# An antibody Fv against mosquito glutathione transferase

The target is a glutathione transferase from a mosquito (Culicidae).

Target sequence: MIYLVDKYGKDDSLYPRDPQRRAVINQRLFFDMGTLYQRFADYYYPQMFEGAAENPDAYTKIGDALGFLECFLEGQTFVAGGDSLSLADLSLLASLTTFEVAGYDISEFKNVSAWYGRIQKIAPGADLNKSWAEAARPLFDKVKKQQ

Starting Fv: VH: QVQLQQSGPGLVKPSGTLSLTCAVSGASFYHLVDYSWVRQSPGRGLEWIGGILFGRRTFYSPSLKSRVTMSVDQPKNQFSLHLTSVTAADTAVYYCARGDFLGVYWGQGTLVTVSS VL: DIQLTQSPSSLSVSVGDRVTITCRASQATSNGVAWYQQKPGKAPKLLLYATSSLQSGVPSRFSGSGSGTDFTLTISSLQPEDFATYYCQHFGFEGFFGGGTKVEIK

Co-folded model of the target and the binder:
């Protein structure tokens, strides 16, 4: 997602040059990749691609990761703080769009739900992102039927 | 700006291995991307070789599956294609591509010729 | 495997003409197709995705429709810069291409 800044070239605000701001954005990007989405994949991918049975412990870990995201959003409009959209919001938007298509209910996470609604309306590429995630819906629907 | 820069030899001997690398610049860490390789024989259409879903799961064209391997090196922001046991039928312009929710970005293309 | 058959393989048309290109899938797909434009010596350019959604920066004279096995790209009034080869691609995990349609000046 960092390359998006160069494509839209009119505004560096998605990845500000301030090192403290970049440190928070980078931490959120690593959280998305290494914790939030990884736990989602650990639950869904064995079922989708390997025919494995559901693993309830892996499902619970997704909720724990969303709890961490809920904390990051406490008192914040954007996931990395500050007053504008960043690459961290775009990365997490892509993950949460995939969660939605998979049928994961995020409604108990009030900060996450509110953020998800806001970011979808303002993020560049939100429509294409939704279309990419929807292309995977038949695979997730297959998992739902086997549960 | 985002650029996909291809590298690798443009000439490969029959029965050898075609190896290409695609380096992405102007972007950094994002894990929900689709990487793919596509080829186009002279005067012919586009042929999908395979793709890497979210940097984690590979899918290969059935006609090439026995000979093709694709991989991602996330720290280097690179992804690679290997096609073994090549013949003259594998002569083509090879493109790498990266898909995300802003669009599809293509490498510059590499003509690979299979000749003795 | 989904195989895509494009028709026609070529068209000879004039500036201002309405152009219609079809793509037929070997089996029904709810994912639909993407459409690409390619000019000689250049990489393909995404025009439409998910059958009918217009990519950012693409002129509104391009439109897409279809469902099931039958998909269509339409150019409502051909412009000089639209002479190119057009490809459909399955919009899913396996990105098979159609055979292409060359649109050339009459």
């Amino acid at each position: 997602m960092i390359y998006l800044v160069d494509k839209y070239g009119k505004d560096d605000s998605l990845y500000p040059r301030d090192p403290q701001r970049r440190a928070v954005i980078n931490q959120r990007l690593f959280f998305d990749m290494g914790t939030l989405y990884q736990r989602f994949a650990d639950y869904y991918y064995p079922q989708m691609f390997e025919g494995a049975a559901e693993n309830p412990d892996a499902y619970t870990k997704i909720g724990d990761a969303l709890g961490f995201l809920e904390c990051f959003l406490e008192g914040q409009t954007f996931v990395a703080g500050g007053d504008s959209l960043s690459l961290a919001d775009l990365s997490l938007l892509a993950s949460l769009t995939t969660f939605e298509v998979a049928g994961y209910d995020i409604s108990e996470f009030k900060n996450v739900s509110a953020w998800y609604g806001r970011i979808q309306k303002i993020a560049p590429g939100a429509d294409l992102n939704k279309s990419w995630a929807e292309a995977a819906r038949p695979l997730f629907d297959k998992v739902k039927k086997q549960q | 700006q985002v650029q996909l820069q291809q590298s690798g030899p443009g000439l490969v001997k029959p029965s050898g291995t075609l190896s290409l690398t695609c380096a992405v610049s102007g972007a950094s860490f994002y894990h929900l991307v689709d990487y793919s390789w596509v080829r186009q024989s002279p005067g012919r259409g586009l042929e999908w070789i395979g793709g890497i879903l979210f940097g984690r799961r590979t899918f290969y064209s059935p006609s090439l599956k026995s000979r093709v391997t694709m991989s991602v090196d996330q720290p280097k922001n690179q992804f690679s294609l290997h096609l073994t046991s090549v013949t003259a039928a594998d002569t083509a312009v090879y493109y790498c591509a990266r898909g995300d929710f802003l669009g599809v970005y293509w490498g510059q293309g590499t003509l690979v010729t299979v000749s003795s | 495997d989904i195989q895509l058959t494009q028709s026609p393989s070529s068209l000879s048309v004039s500036v201002g003409d309405r152009v219609t290109i079809t793509c037929r899938a070997s089996q029904a797909t709810s994912n639909g197709v993407a459409w690409y434009q390619q000019k000689p010596g250049k990489a393909p350019k995404l025009l439409l995705y998910a059958t009918s959604s217009l990519q950012s920066g693409v002129p509104s004279r391009f439109s897409g429709s279809g469902s099931g096995t039958d998909f269509t790209l339409t150019i409502s009034s051909l412009q000089p810069e639209d002479f190119a080869t057009y490809y459909c691609q399955h919009f899913g995990f396996e990105g098979f291409f159609g055979g292409g349609t060359k649109v050339e000046i009459k």

Numbering is sequential along each chain. Antibody residues are marked heavy or light, and all others belong to the target. The site is mostly helical, taking in the stretches from D32 to F49, L87 to T98 and A126 to L139, with loop residues around Y8 and P124. Every structure here, and every gain or loss, is a computational estimate rather than a measurement. Each step modifies the incumbent, the best design so far, and is compared with it.

## Around target W132 and L87

Step 1 combines heavy D100→L in CDR-H3 with light Y49→H in the framework. The aspartate's backbone hydrogen-bonds to W132, and the tyrosine lies against L128 and S131. By the model, this variant is far less likely to bind, so the starting design stays. No reliable pose emerges to show which substitution does the damage.

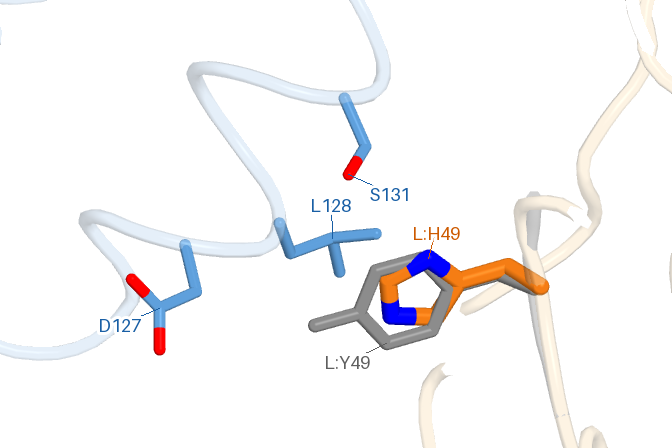
Light Y49→H, overlaid on the earlier pose near target D127, L128 and S131, with the old side chain gray, the new one orange and target residues blue. Throughout, dashed lines are the polar contacts of just the one model drawn; some don't hold up in repeat predictions, and the text doesn't count them.

Step 2 pairs heavy S28→F in CDR-H1 with light F93→L in CDR-L3. The serine only grazes M1, I2 and Y3, while the phenylalanine rests on A136 and L139. Predicted binding becomes far more likely, and both substitutions enter the incumbent. Heavy F28 now meets L87, and light L93 keeps L139. Elsewhere, heavy F29 reaches M33, heavy V104 reaches W132, and heavy R57 forms a salt bridge with E50. Covering a leucine with an aromatic ring plausibly helps, though neither substitution is tested alone.

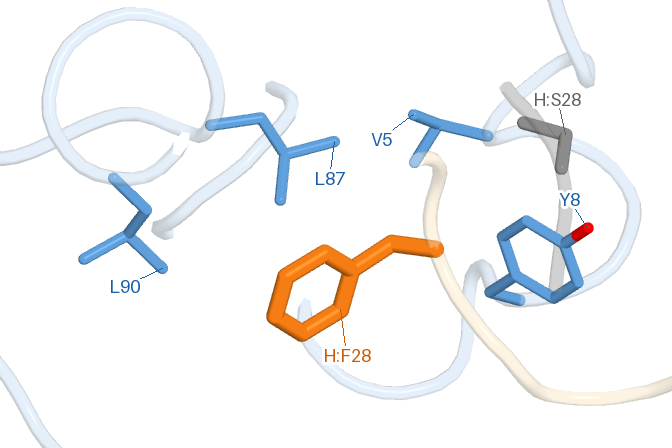
Heavy S28→F near target V5, Y8, L87 and L90, with the old binder overlaid on the new pose.

## CDR-H1, CDR-H3 and the light-chain edge

Step 3 makes heavy H31→K and heavy G103→H. Heavy H31 hydrogen-bonds to D32 and S95 and touches M33 and Y37, whereas the glycine just brushes L128. The model rates the variant far less likely to bind, and it is dropped. In a different pose, heavy K31 forms a salt bridge with D32, hydrogen-bonds to S91 and contacts Y37, A94 and S95. Heavy H103 finds no lasting partner. Lysine may fit less well than the compact ring, or CDR-H3 may need glycine's flexibility.

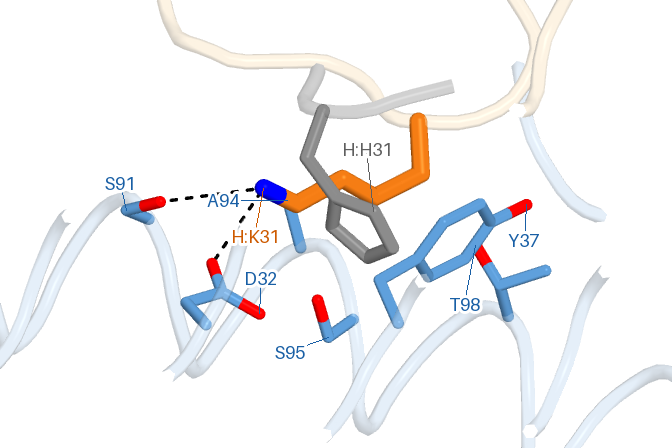
Heavy H31→K among target D32, Y37, S91 and S95, with the old binder overlaid on the new pose.

Step 4 tries heavy D100→Y with light Y49→W. In the incumbent, the aspartate retains its backbone bond to W132, and light Y49 covers D127, L128 and S131. Binding is much less likely by the model, so neither is kept. The variant cannot be placed with confidence. Both side chains grow, making crowding a possible but unconfirmed cause.

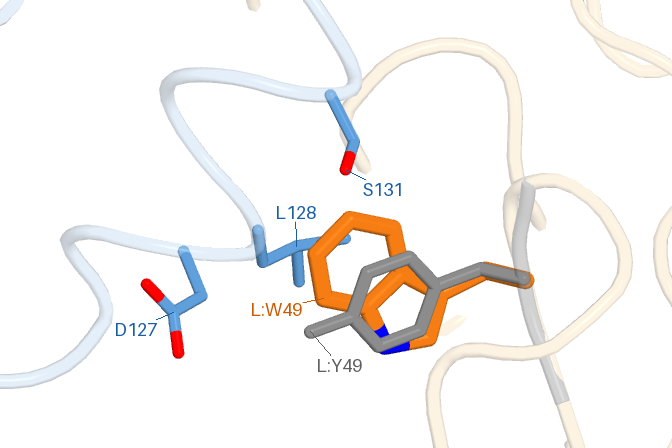
Light Y49→W, overlaid on the earlier pose beside target D127, L128 and S131.

Step 5 is a single substitution, heavy L32→D, at a leucine that sits against Y37 and A94. The computed likelihood of binding falls sharply, and the leucine stays. The new aspartate hydrogen-bonds to T98, but heavy H31 loses its packing against target D32 and M33, and heavy R57 loses its salt bridge. A carboxylate probably pays heavily to shed water in this nonpolar spot, and target D32 may also repel it.

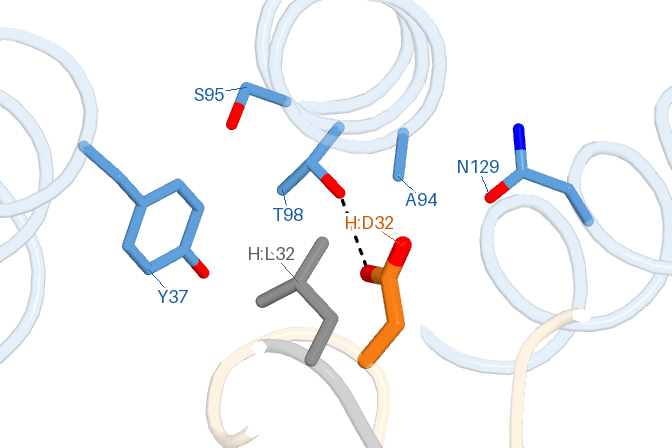
Heavy L32→D among target Y37, A94, S95 and T98.

Step 6 joins heavy D100→L to light L93→F, changing the residues that bond to W132 and touch L139, respectively. The result is far less likely to bind in the model, and the incumbent holds. There is no dependable pose to interpret. Heavy D100→L has now fared badly with different partners, which casts suspicion on it without isolating it.

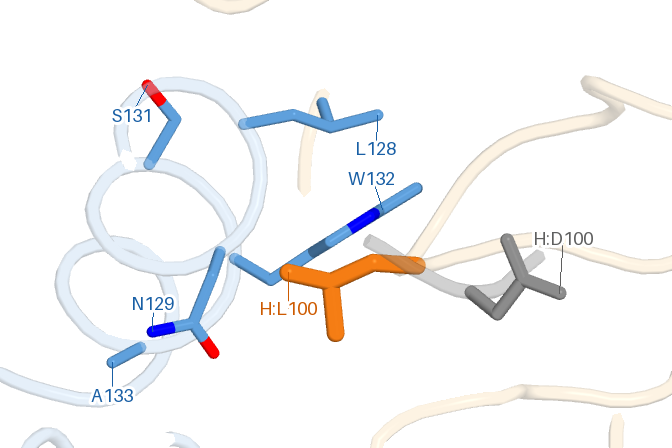
Heavy D100→L, overlaid on the earlier pose near target N129, S131 and W132.

## The aromatic contacts

Step 7 adds a hydroxyl to each of two rings through heavy F54→Y and heavy F101→Y. Heavy F54, in CDR-H2, contacts F49 and A136, while heavy F101 nestles among L90, A94, G125 and N129. The model finds this pair less likely to bind, and both phenylalanines remain.

Heavy Y101 keeps those neighbours and adds a hydrogen bond to the L90 backbone, while heavy Y54 moves to Y45. The pose shifts, costing heavy F29 its contact with M33, heavy H31 its packing against D32, and heavy R56 its hydrogen bond to Q38. Accommodating the hydroxyls may cost more than the new bond returns.

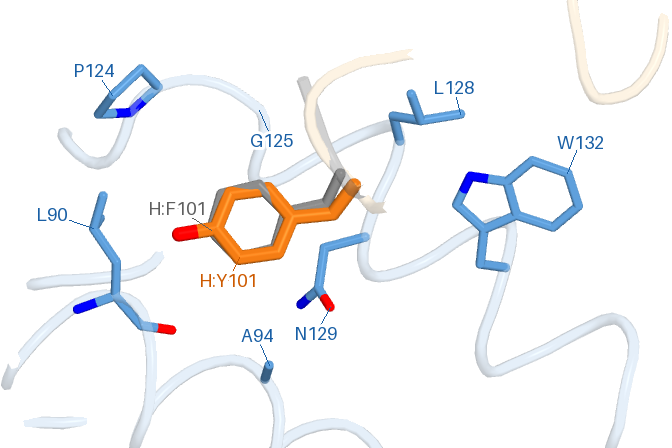
Heavy F101→Y among target L90, A94, G125 and N129.

Step 8 introduces heavy G99→H and light F91→H. The glycine hardly reaches W132, and the phenylalanine lies against S131 and W132. This design is more likely to bind, by the model, and becomes the incumbent.

Both histidines contact W132, and light H91 also hydrogen-bonds to S131. Heavy Y30 gains S91, heavy F101 gains target L93, and light L93 gains A135. Heavy F29, R56 and R57 lose their links to M33, Y45 and E50, respectively. Histidine offers both a flat ring and polar nitrogens, which may suit a tryptophan beside a serine, but the credit cannot be divided.

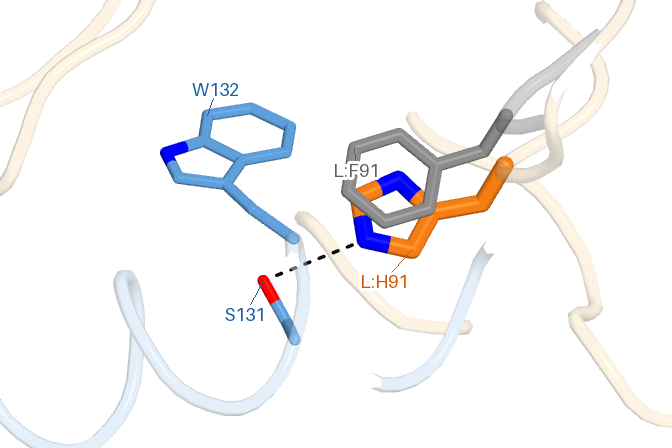
Light F91→H beside target S131 and W132.

## CDR-H3 at target P124

Step 9 changes only heavy L102→F, where the leucine leans on P124. The modelled likelihood of binding rises, and the substitution is carried forward. The phenylalanine has the same partner, so the contacts alone do not explain the gain. An aromatic face may simply cover the proline ring better.

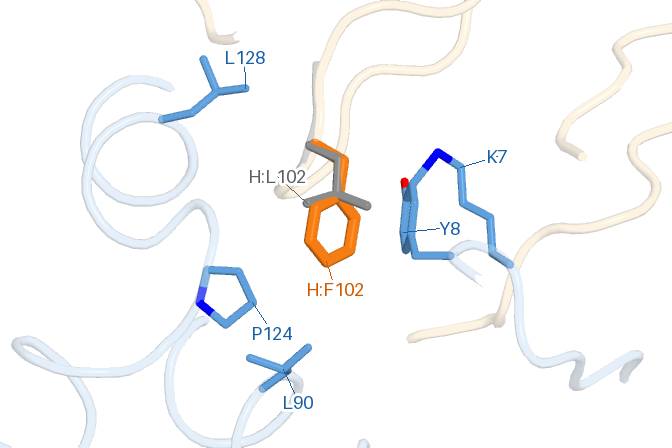
Heavy L102→F near target Y8, L90, P124 and L128.

Step 10 applies heavy F102→Q and heavy G103→L. The ring rests on P124, and the glycine skims L128 and W132. By the model, the variant is much less likely to bind, and it is set aside without a trustworthy pose. Losing the nonpolar cover over P124 could be responsible, as could forcing a side chain into the glycine's place.

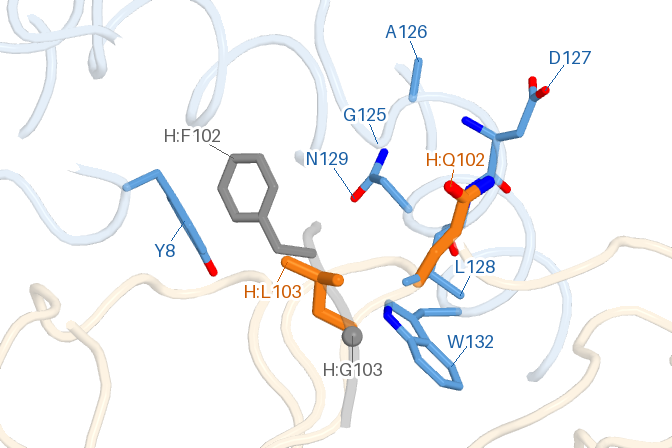
Heavy F102→Q and G103→L, overlaid on the earlier pose near target Y8, G125, L128 and W132.

## CDR-H2, CDR-H3 and CDR-L3

Step 11 brings heavy F54→Q together with heavy R56→G. Heavy F54 now touches A136, and the arginine hydrogen-bonds to Q38 while lying along Y45. Predicted binding is far less likely, leaving the incumbent unchanged. The model settles on no clear pose. Removing both a ring and a long hydrogen-bond donor plausibly weakens this flank.

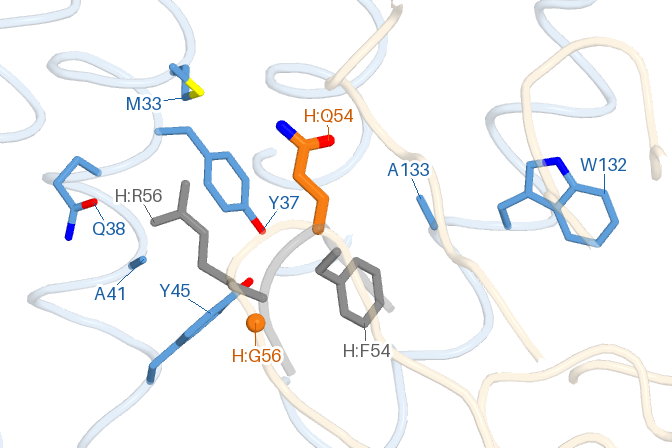
Heavy F54→Q and R56→G, overlaid on the earlier pose near target Y37, Q38 and Y45.

Step 12 tests heavy D100→N with light L93→F. The aspartate makes its backbone bond to W132, and the leucine spans A135, A136 and L139. The model judges the pair much less likely to bind, and it is discarded. Heavy N100 preserves the backbone bond, but light F93 touches only L139. Heavy F54 gains Y45, while heavy R57 loses it and heavy L32 loses S95. The aspartate's charge may support the loop, or leucine may fit the small alanines better than a rigid ring does.

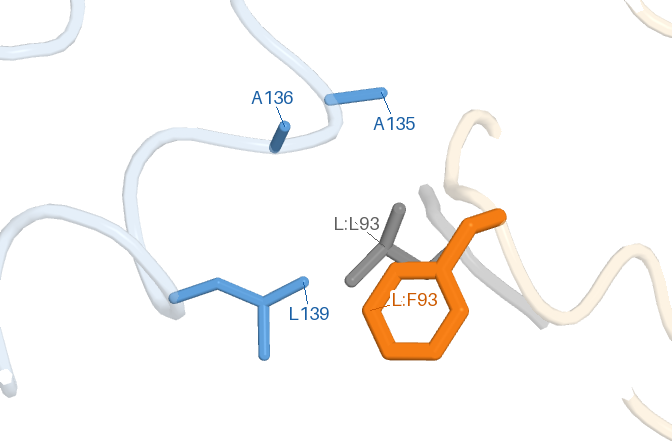
Light L93→F beside target A135, A136 and L139.

Step 13 couples heavy R56→G with light L93→F, replacing the arginine at Q38 and Y45 and the leucine at A135, A136 and L139. The computed chance of binding drops steeply, so both are rejected. No convincing pose is available, though the substitutions could be loosening separate parts of the interface at once.

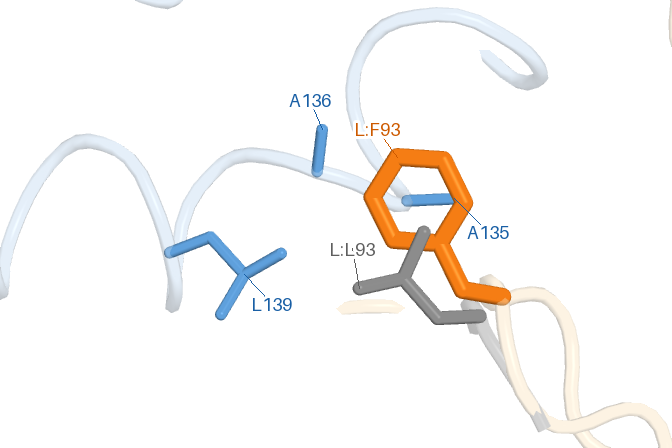
Light L93→F, overlaid on the earlier pose against target A135, A136 and L139.

## Around target S91 and P124

Step 14 makes heavy Y30→R and heavy F102→L. The tyrosine covers S91 and A94, and the phenylalanine covers P124. This variant is far less likely to bind according to the model, and the incumbent stands. Heavy R30 merely grazes M1, and heavy L102 contacts Y8 instead of P124. Heavy F29, F54 and R56 pick up S91, Y45 and F49, respectively, but heavy H31, R56 and R57 lose interactions with D32, Q38 and Y45. Undoing step 9 probably accounts for some of the decline, and losing the tyrosine may add to it.

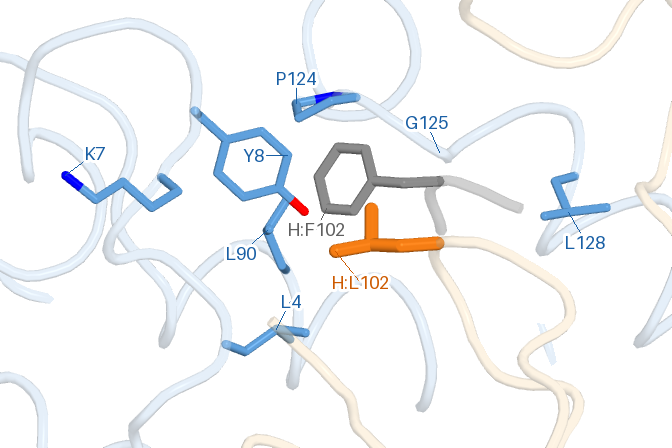
Heavy F102→L near target L4, Y8, L90 and P124.

## The whole interface

The best design is the incumbent from step 9, carrying heavy S28→F, G99→H and L102→F with light F91→H and F93→L. By the model, it is far more likely to bind than the start, and its interface is confidently predicted.

Final Fv: VH: QVQLQQSGPGLVKPSGTLSLTCAVSGAFFYHLVDYSWVRQSPGRGLEWIGGILFGRRTFYSPSLKSRVTMSVDQPKNQFSLHLTSVTAADTAVYYCARHDFFGVYWGQGTLVTVSS VL: DIQLTQSPSSLSVSVGDRVTITCRASQATSNGVAWYQQKPGKAPKLLLYATSSLQSGVPSRFSGSGSGTDFTLTISSLQPEDFATYYCQHHGLEGFFGGGTKVEIK

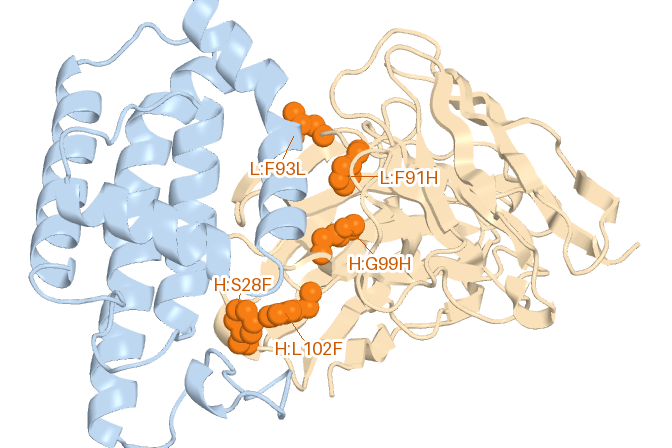
The final complex, with the target pale blue, the binder pale orange and side chains that differ from the start as orange spheres.

The predictions favor nonpolar cover across this site: heavy F28 on L87, heavy Y30 and L32 around A94, heavy F101 beside L90, heavy F102 on P124, and light L93 along A135, A136 and L139. Single substitutions directly support leucine over aspartate at heavy 32 and phenylalanine over leucine at heavy 102. The other preferences rest on paired changes. These favor histidines at heavy 99 and light 91 around W132, tyrosine at light 49, histidine at heavy 31 for D32 and S95, and arginine at heavy 56 for Q38.

They also favor keeping heavy F54, D100 and G103, and argue against putting charge into nonpolar contacts or stripping side chains from CDR-H2. A new hydrogen bond or salt bridge is not enough to improve the prediction when the surrounding fit is disturbed.